Engineer: The target is a resolvase/invertase-type recombinase catalytic domain-containing protein from Nocardia: MTTVRAYGIVRSDLSGDDTELDAARVRDLSGRHGFDLCAVRIEHGDADFGLLLATLAPSHITALIVPTVAHLSGWLDAVRQDACVWTLRPAGCWPRLDAPSAVAEFIPAGSA

The starting binder is a nanobody: QVQLQESGGGLVQAGGSLRLSCAASGRTGSYLGTGWYRQAPGKEREFVATIMSDGGTFYADSVKGRFTISRDNAKNTVYLQMNSLKPEDTAVYYCAAVFAERNPATGFYRLLRYWGQGTQVTVSS

Predicted starting complex, target first:
Amino acid sequence: MTTVRAYGIVRSDLSGDDTELDAARVRDLSGRHGFDLCAVRIEHGDADFGLLLATLAPSHITALIVPTVAHLSGWLDAVRQDACVWTLRPAGCWPRLDAPSAVAEFIPAGSA
Amino acid sequence: QVQLQESGGGLVQAGGSLRLSCAASGRTGSYLGTGWYRQAPGKEREFVATIMSDGGTFYADSVKGRFTISRDNAKNTVYLQMNSLKPEDTAVYYCAAVFAERNPATGFYRLLRYWGQGTQVTVSS
């Protein structure tokens, strides 16, 4: 049982008709990595992202899962201050900025 | 550009109470919230409580029901009321204020955290 707590964000204004499919894929990614997925938020824009993202550290969230980085509207590195960011497309992970291997480098899924 | 000063720490017996204050001066970006963290010797800094700019509050499980965070906007000060203190609460307590800053050239955001220097809380027996 892993102890990684995760959160998902899907922007319905970007996923459109695929919103529920993308949410399901976020849940599937979490399941494949054994994350404790605390919630998947469906957002209709980015108006509240500052407040939302500032709660991640207090909630002990260390992984955020989104369909693409565009769903974060320029908040990628702000999130990476406290959590890694997993994407569905391209499949992979942006490490935390303070991780030993964090050279601002995306790690594709299946990379050794 | 933002300075935080904690006060109100001290020595107290188990079961006692203390109220910590975090007075802020200066400003940058968009204010998001202020939180309290603590660090005991030999341990990593851990989250205690936060109050968000919209008034929302969050607490670590270990302090729920015993600690209360609040904000006085007129004094630009955040408080942590600590009741029913236990020896396990012994630590240096730090406040941290979080702001969002948008780079106007790129549109990208970052979170800016400013930390106080800490105040010691010691709970005896």

Where do they meet?

Analyst: At a largely helical site. The binder's CDR1, CDR2 and framework residue F47 cover the target from G50 to P58, while CDR3 runs from target loop residue G74 past W75 to Q81 and D82. Numbering is sequential along each chain and follows no antibody scheme. Every structure and binding effect here is computed, not measured.

Engineer: What does F58E/Y109K/L111I do in round one?

Analyst: It ranks far lower, so the start remains the working design. Originally, binder F58 rests on target T55, Y109 lies against target W75 with a backbone hydrogen bond to G74, and the L111 backbone bonds to target Q81. The variant has no reliable pose. Trading aromatic rings for charges may spoil the packing, but no single replacement can be blamed.

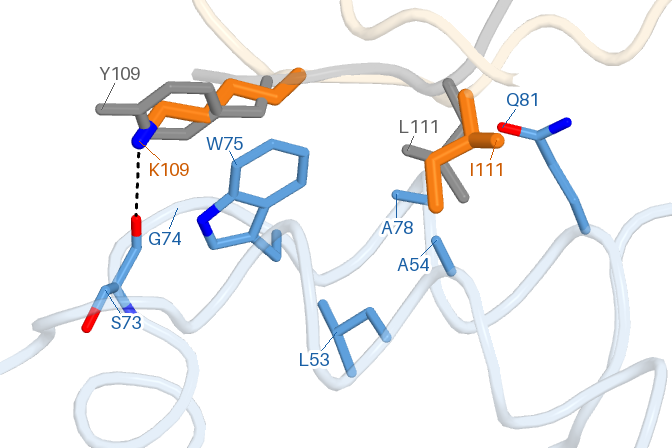
Y109K/L111I near target G74, W75 and Q81, with old side chains gray, new ones orange and target residues blue. Each close-up shows one of several predicted models, with close polar atoms joined by dashes; some don't hold up in repeat predictions, and the text doesn't count them.

Engineer: And D54L/Y109R/L111K?

Analyst: That is predicted to diminish binding and is dropped. It alters binder D54, which touches target L51, and puts positive charges at 109 and 111. Those may suit the surface around target W75 poorly, though the new contacts are too uncertain to read.

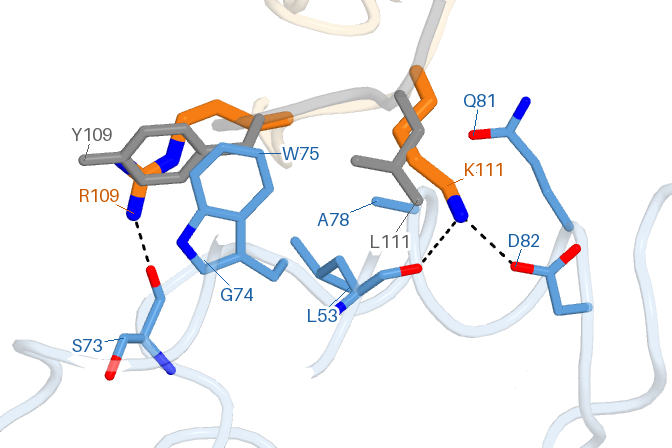
Y109R/L111K beside target G74, W75, Q81 and D82.

Engineer: What about A100L alone?

Analyst: It is predicted to be severely damaging, and alanine stays. Binder A100, in CDR3, sets its methyl group against target W75. With leucine the nanobody cannot be placed confidently, which suggests there is little room beside that ring.

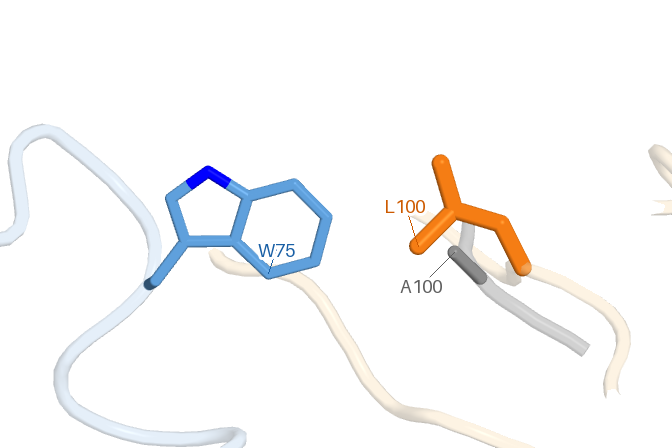
A100L next to target W75.

Engineer: How does M52L fare in round four?

Analyst: It ranks higher and becomes the working design. In CDR2, M52 lies across target L51, A54 and T55, whereas leucine only grazes them. Leucine is similarly hydrophobic and less flexible, but the contacts do not explain the gain.

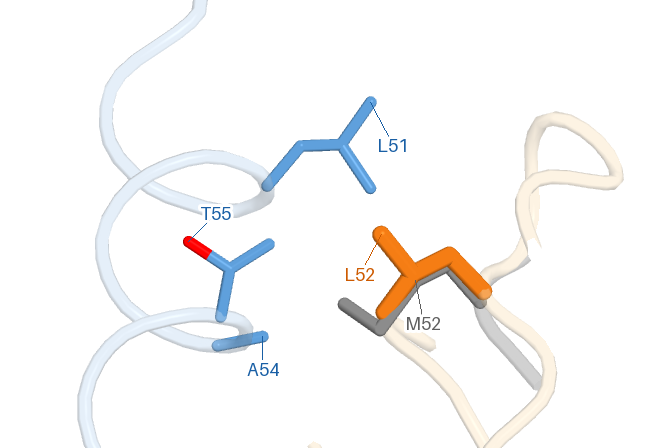
M52L with target L51, A54 and T55.

Engineer: What happens with V98L/F108R?

Analyst: The modelled interface improves, and both CDR3 replacements carry forward. Binder V98 has no lasting contact, while the longer leucine reaches target A54. Position 108 trades packing against target G74 for a salt bridge to D77, and binder L111 also settles against target A78. Hydrophobic reach and charge pairing could both help, and this round cannot separate them.

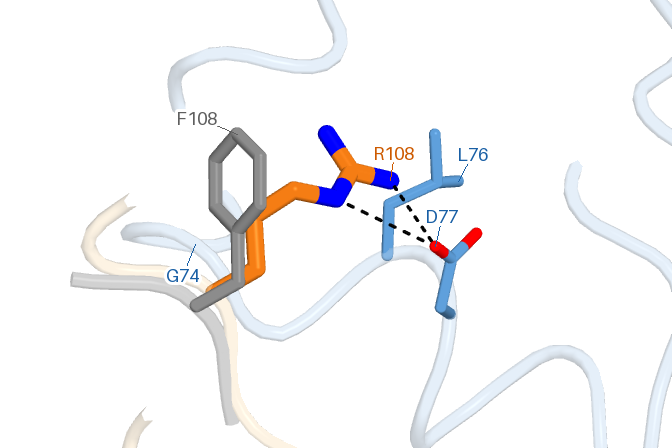
F108R near target G74, L76 and D77.

Engineer: Round six is L111S. What is the result?

Analyst: It is predicted to destabilize the complex, so leucine stays. Serine still hydrogen-bonds to target Q81 but loses the packing on A78. Binder T50 gains contact with target P58, and binder L52 with target L51 and A54, without making up the difference. Position 111 seems to need nonpolar bulk.

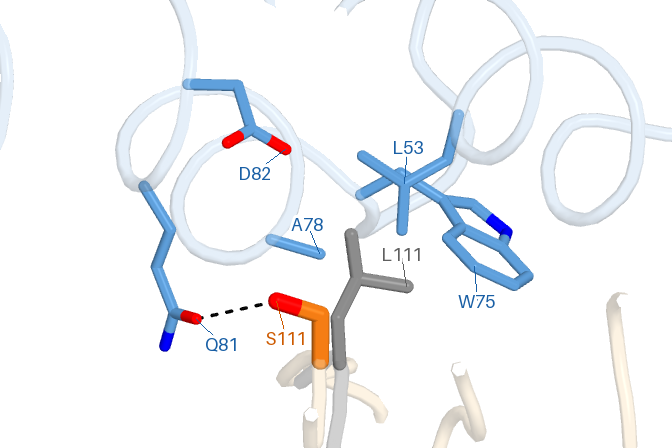
L111S among target W75, A78 and Q81.

Engineer: And L32V/L98P?

Analyst: The pair ranks far lower and is set aside. In the working design, L32 of CDR1 touches target G50, and binder L98 touches target A54. No dependable pose emerges for the variant. Valine has a shorter reach, and proline restricts the backbone and removes an amide hydrogen, so either could be responsible.

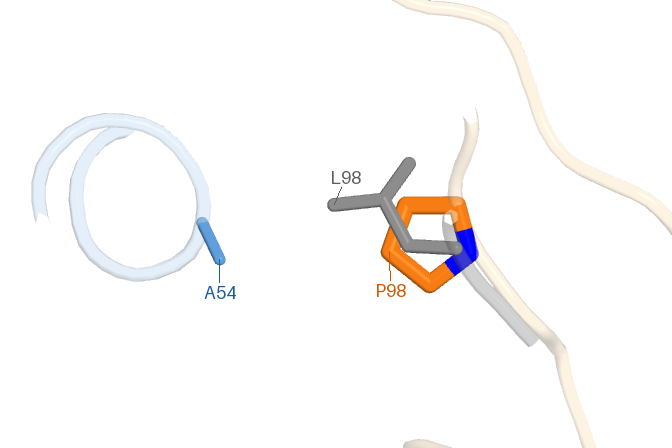
L98P near target A54, with the variant laid onto the earlier design's pose.

Engineer: What does L32I/L52W/R108T do?

Analyst: It is predicted to diminish binding sharply, and none of it is kept. Threonine cannot make the salt bridge to target D77, tryptophan may crowd target L51, A54 and T55, and isoleucine changes the shape facing target G50. Without a trustworthy pose, these remain possible causes only.

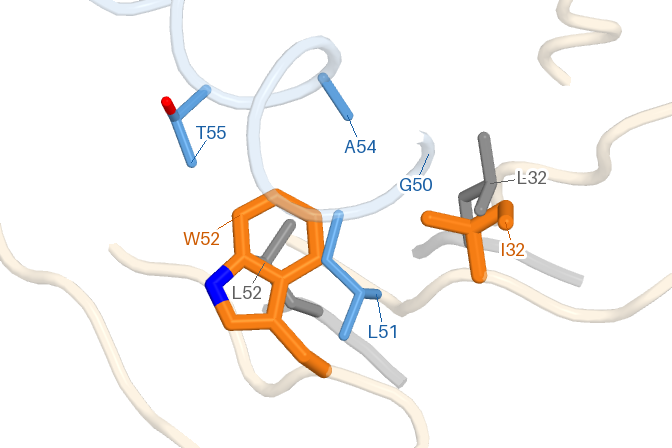
L32I/L52W beside target G50, L51, A54 and T55.

Engineer: How about R113L in round nine?

Analyst: The modelled interface deteriorates greatly, so arginine stays. Binder R113, in CDR3, forms a salt bridge with target D82, while leucine finds no steady partner. As this is the only replacement, the charge pair looks like an important anchor.

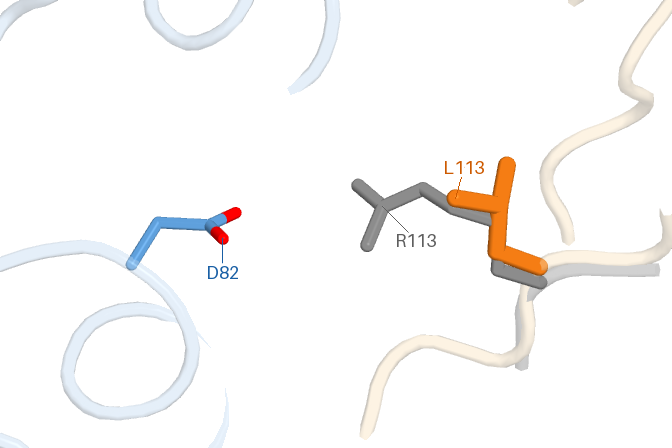
R113L opposite target D82.

Engineer: What comes of G107A/Y109F/L111W?

Analyst: It is predicted to boost binding and becomes the working design. Binder position 107 just brushes target G74 before and after. F109 keeps the packing on target W75 and the backbone bond to G74, gives up packing on G74, and adds a backbone bond to A78.

The contacts change most at binder position 111. Leucine meets only target A78 and Q81. Tryptophan spans both helical stretches of the target, touching G50, L53 and A54 in one and W75, A78 and Q81 in the other. It retains the backbone bond to Q81 and adds hydrogen bonds to D82 and the A78 backbone. A broad ring with a hydrogen-bond donor plausibly suits this nonpolar patch with its polar edge, though this round alone cannot assign credit.

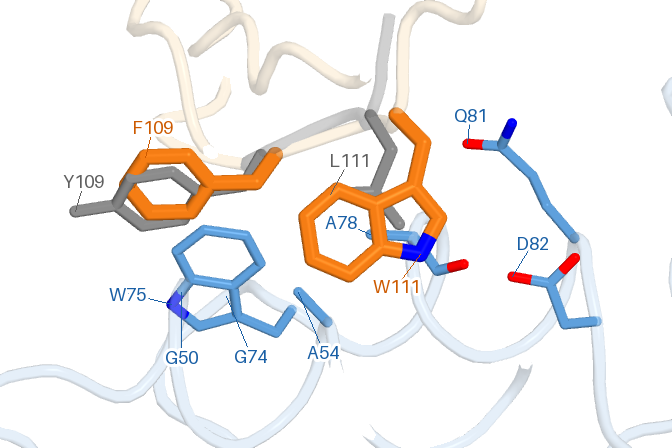
Y109F/L111W among target G50, A54, G74, W75, A78, Q81 and D82.

Engineer: What if F109Y restores the tyrosine?

Analyst: It is predicted to be tolerated, with essentially no change, and the working design keeps F109. Both residues lie against target W75 and make backbone bonds to G74 and A78. Tyrosine also leans on G74, but its hydroxyl appears to matter little.

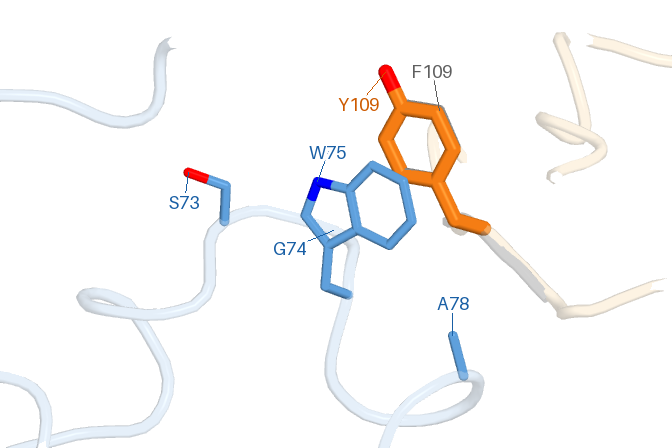
F109Y with target G74, W75 and A78.

Engineer: And if W111L restores the leucine?

Analyst: That ranks far lower, so tryptophan stays. Leucine holds on to target A78 and the backbone bond to Q81, but loses the wider packing and the additional hydrogen bonds. This isolates binder W111 and supports it as the likely main contributor in round ten.

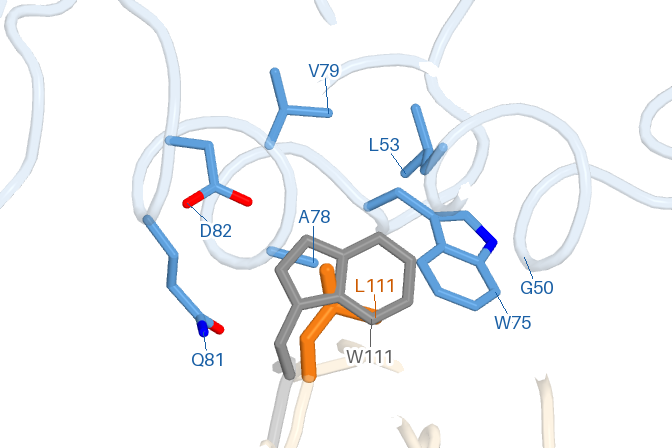
W111L among target G50, L53, W75, A78, Q81 and D82.

Engineer: What does S53Y do in round thirteen?

Analyst: It is predicted to be damaging and is not adopted. Binder S53, in CDR2, hardly reaches target L51, while tyrosine sits against it. The contacts leave the loss unexplained, and added packing evidently does not guarantee a higher rank.

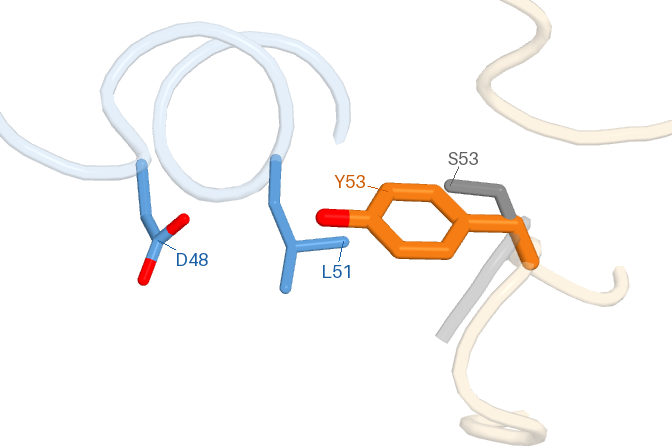
S53Y near target D48 and L51.

Engineer: How does L98I/R108N/R113F compare?

Analyst: It is predicted to destabilize the complex greatly, leaving the working design unchanged. The arginines that pair with target D77 and D82 are both gone, and the side chain facing target A54 branches differently. The pose is uncertain, but losing binder R113 is a plausible cause given round nine.

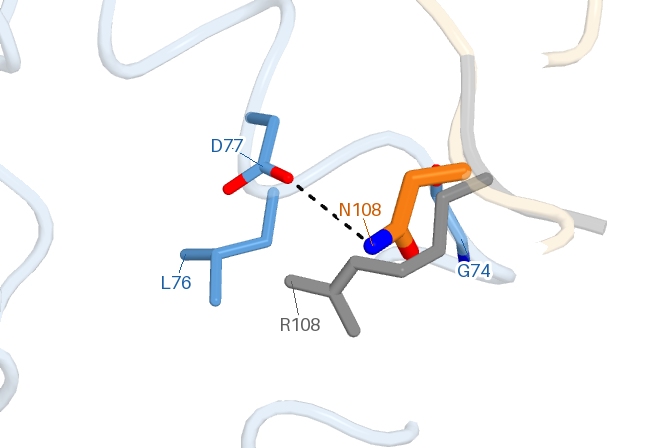
R108N beside target G74, L76 and D77.

Engineer: And R108K/F109W/R113Q?

Analyst: The modelled interface deteriorates, so these are dropped. Binder K108 preserves the salt bridge to target D77. W109 lies against target G74 and W75 but lacks the backbone bond to A78, and Q113 loses hold of target D82. Elsewhere, binder L98 leaves target A54, and W111 loses its bonds to target Q81 and D82. The missing charge at 113 may loosen its neighbours, though the larger ring at 109 could also shift the loop.

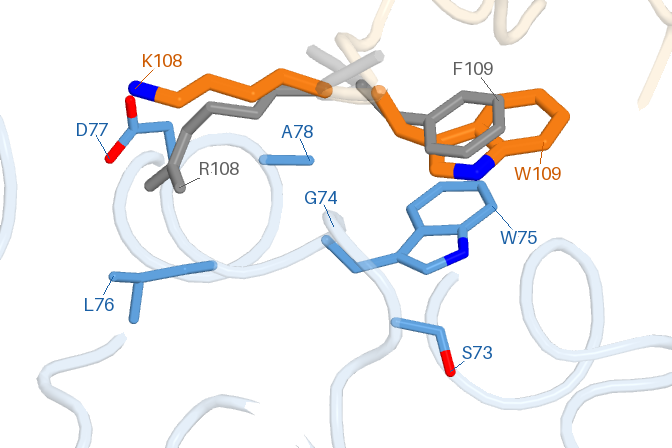
R108K/F109W near target G74, W75, D77 and A78.

Engineer: What about A105S/F109Y/W111L?

Analyst: It ranks lower and is not kept. Binder position 105, in CDR3, has no steady contact either way. Y109 adds packing on target G74 but lacks the backbone bond to A78, and L111 again meets only target A78 and Q81. Losing tryptophan is the likely cause, although the contacts do not show why the drop is milder than with W111L alone.

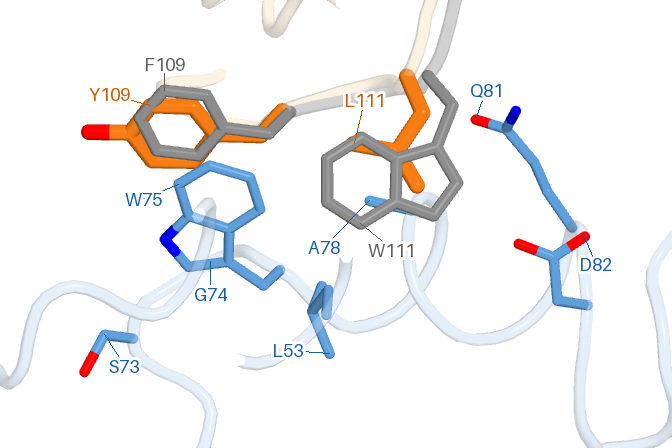
F109Y/W111L with target G74, W75, A78 and Q81.

Engineer: Which design ranks highest overall?

Analyst: The working design from round ten, which carries M52L/V98L/G107A/F108R/Y109F/L111W. It ranks far higher than the start and has a confidently predicted interface. Its sequence is: QVQLQESGGGLVQAGGSLRLSCAASGRTGSYLGTGWYRQAPGKEREFVATILSDGGTFYADSVKGRFTISRDNAKNTVYLQMNSLKPEDTAVYYCAALFAERNPATARFRWLRYWGQGTQVTVSS

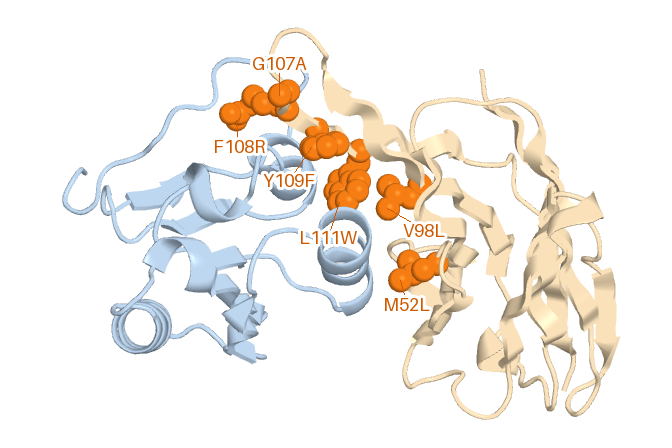
The whole final complex, with the target pale blue, the binder pale orange and side chains that differ from the start as orange spheres.

Engineer: So what does this target want from a binder?

Analyst: The predictions favor an interface carried by CDR3. The clearest preferences are tryptophan at 111 to span the target's helices, arginine at 113 to pair with target D82, and a small residue at 100 against target W75. At 109, phenylalanine and tyrosine serve about equally. Leucine at 98 by target A54 and a positive charge at 108 by target D77 are favored together, but their separate worth is unknown.

Around that core, binder L32, F47, D54 and F58 touch target G50, P58, L51 and T55 respectively, and leucine outranks methionine at 52. The predictions argue against shrinking 111, removing the charge at 113, and adding bulk at 100 or 53. Charges at 109, proline at 98 and tryptophan at 52 also look unfavorable, though each appears only alongside other replacements.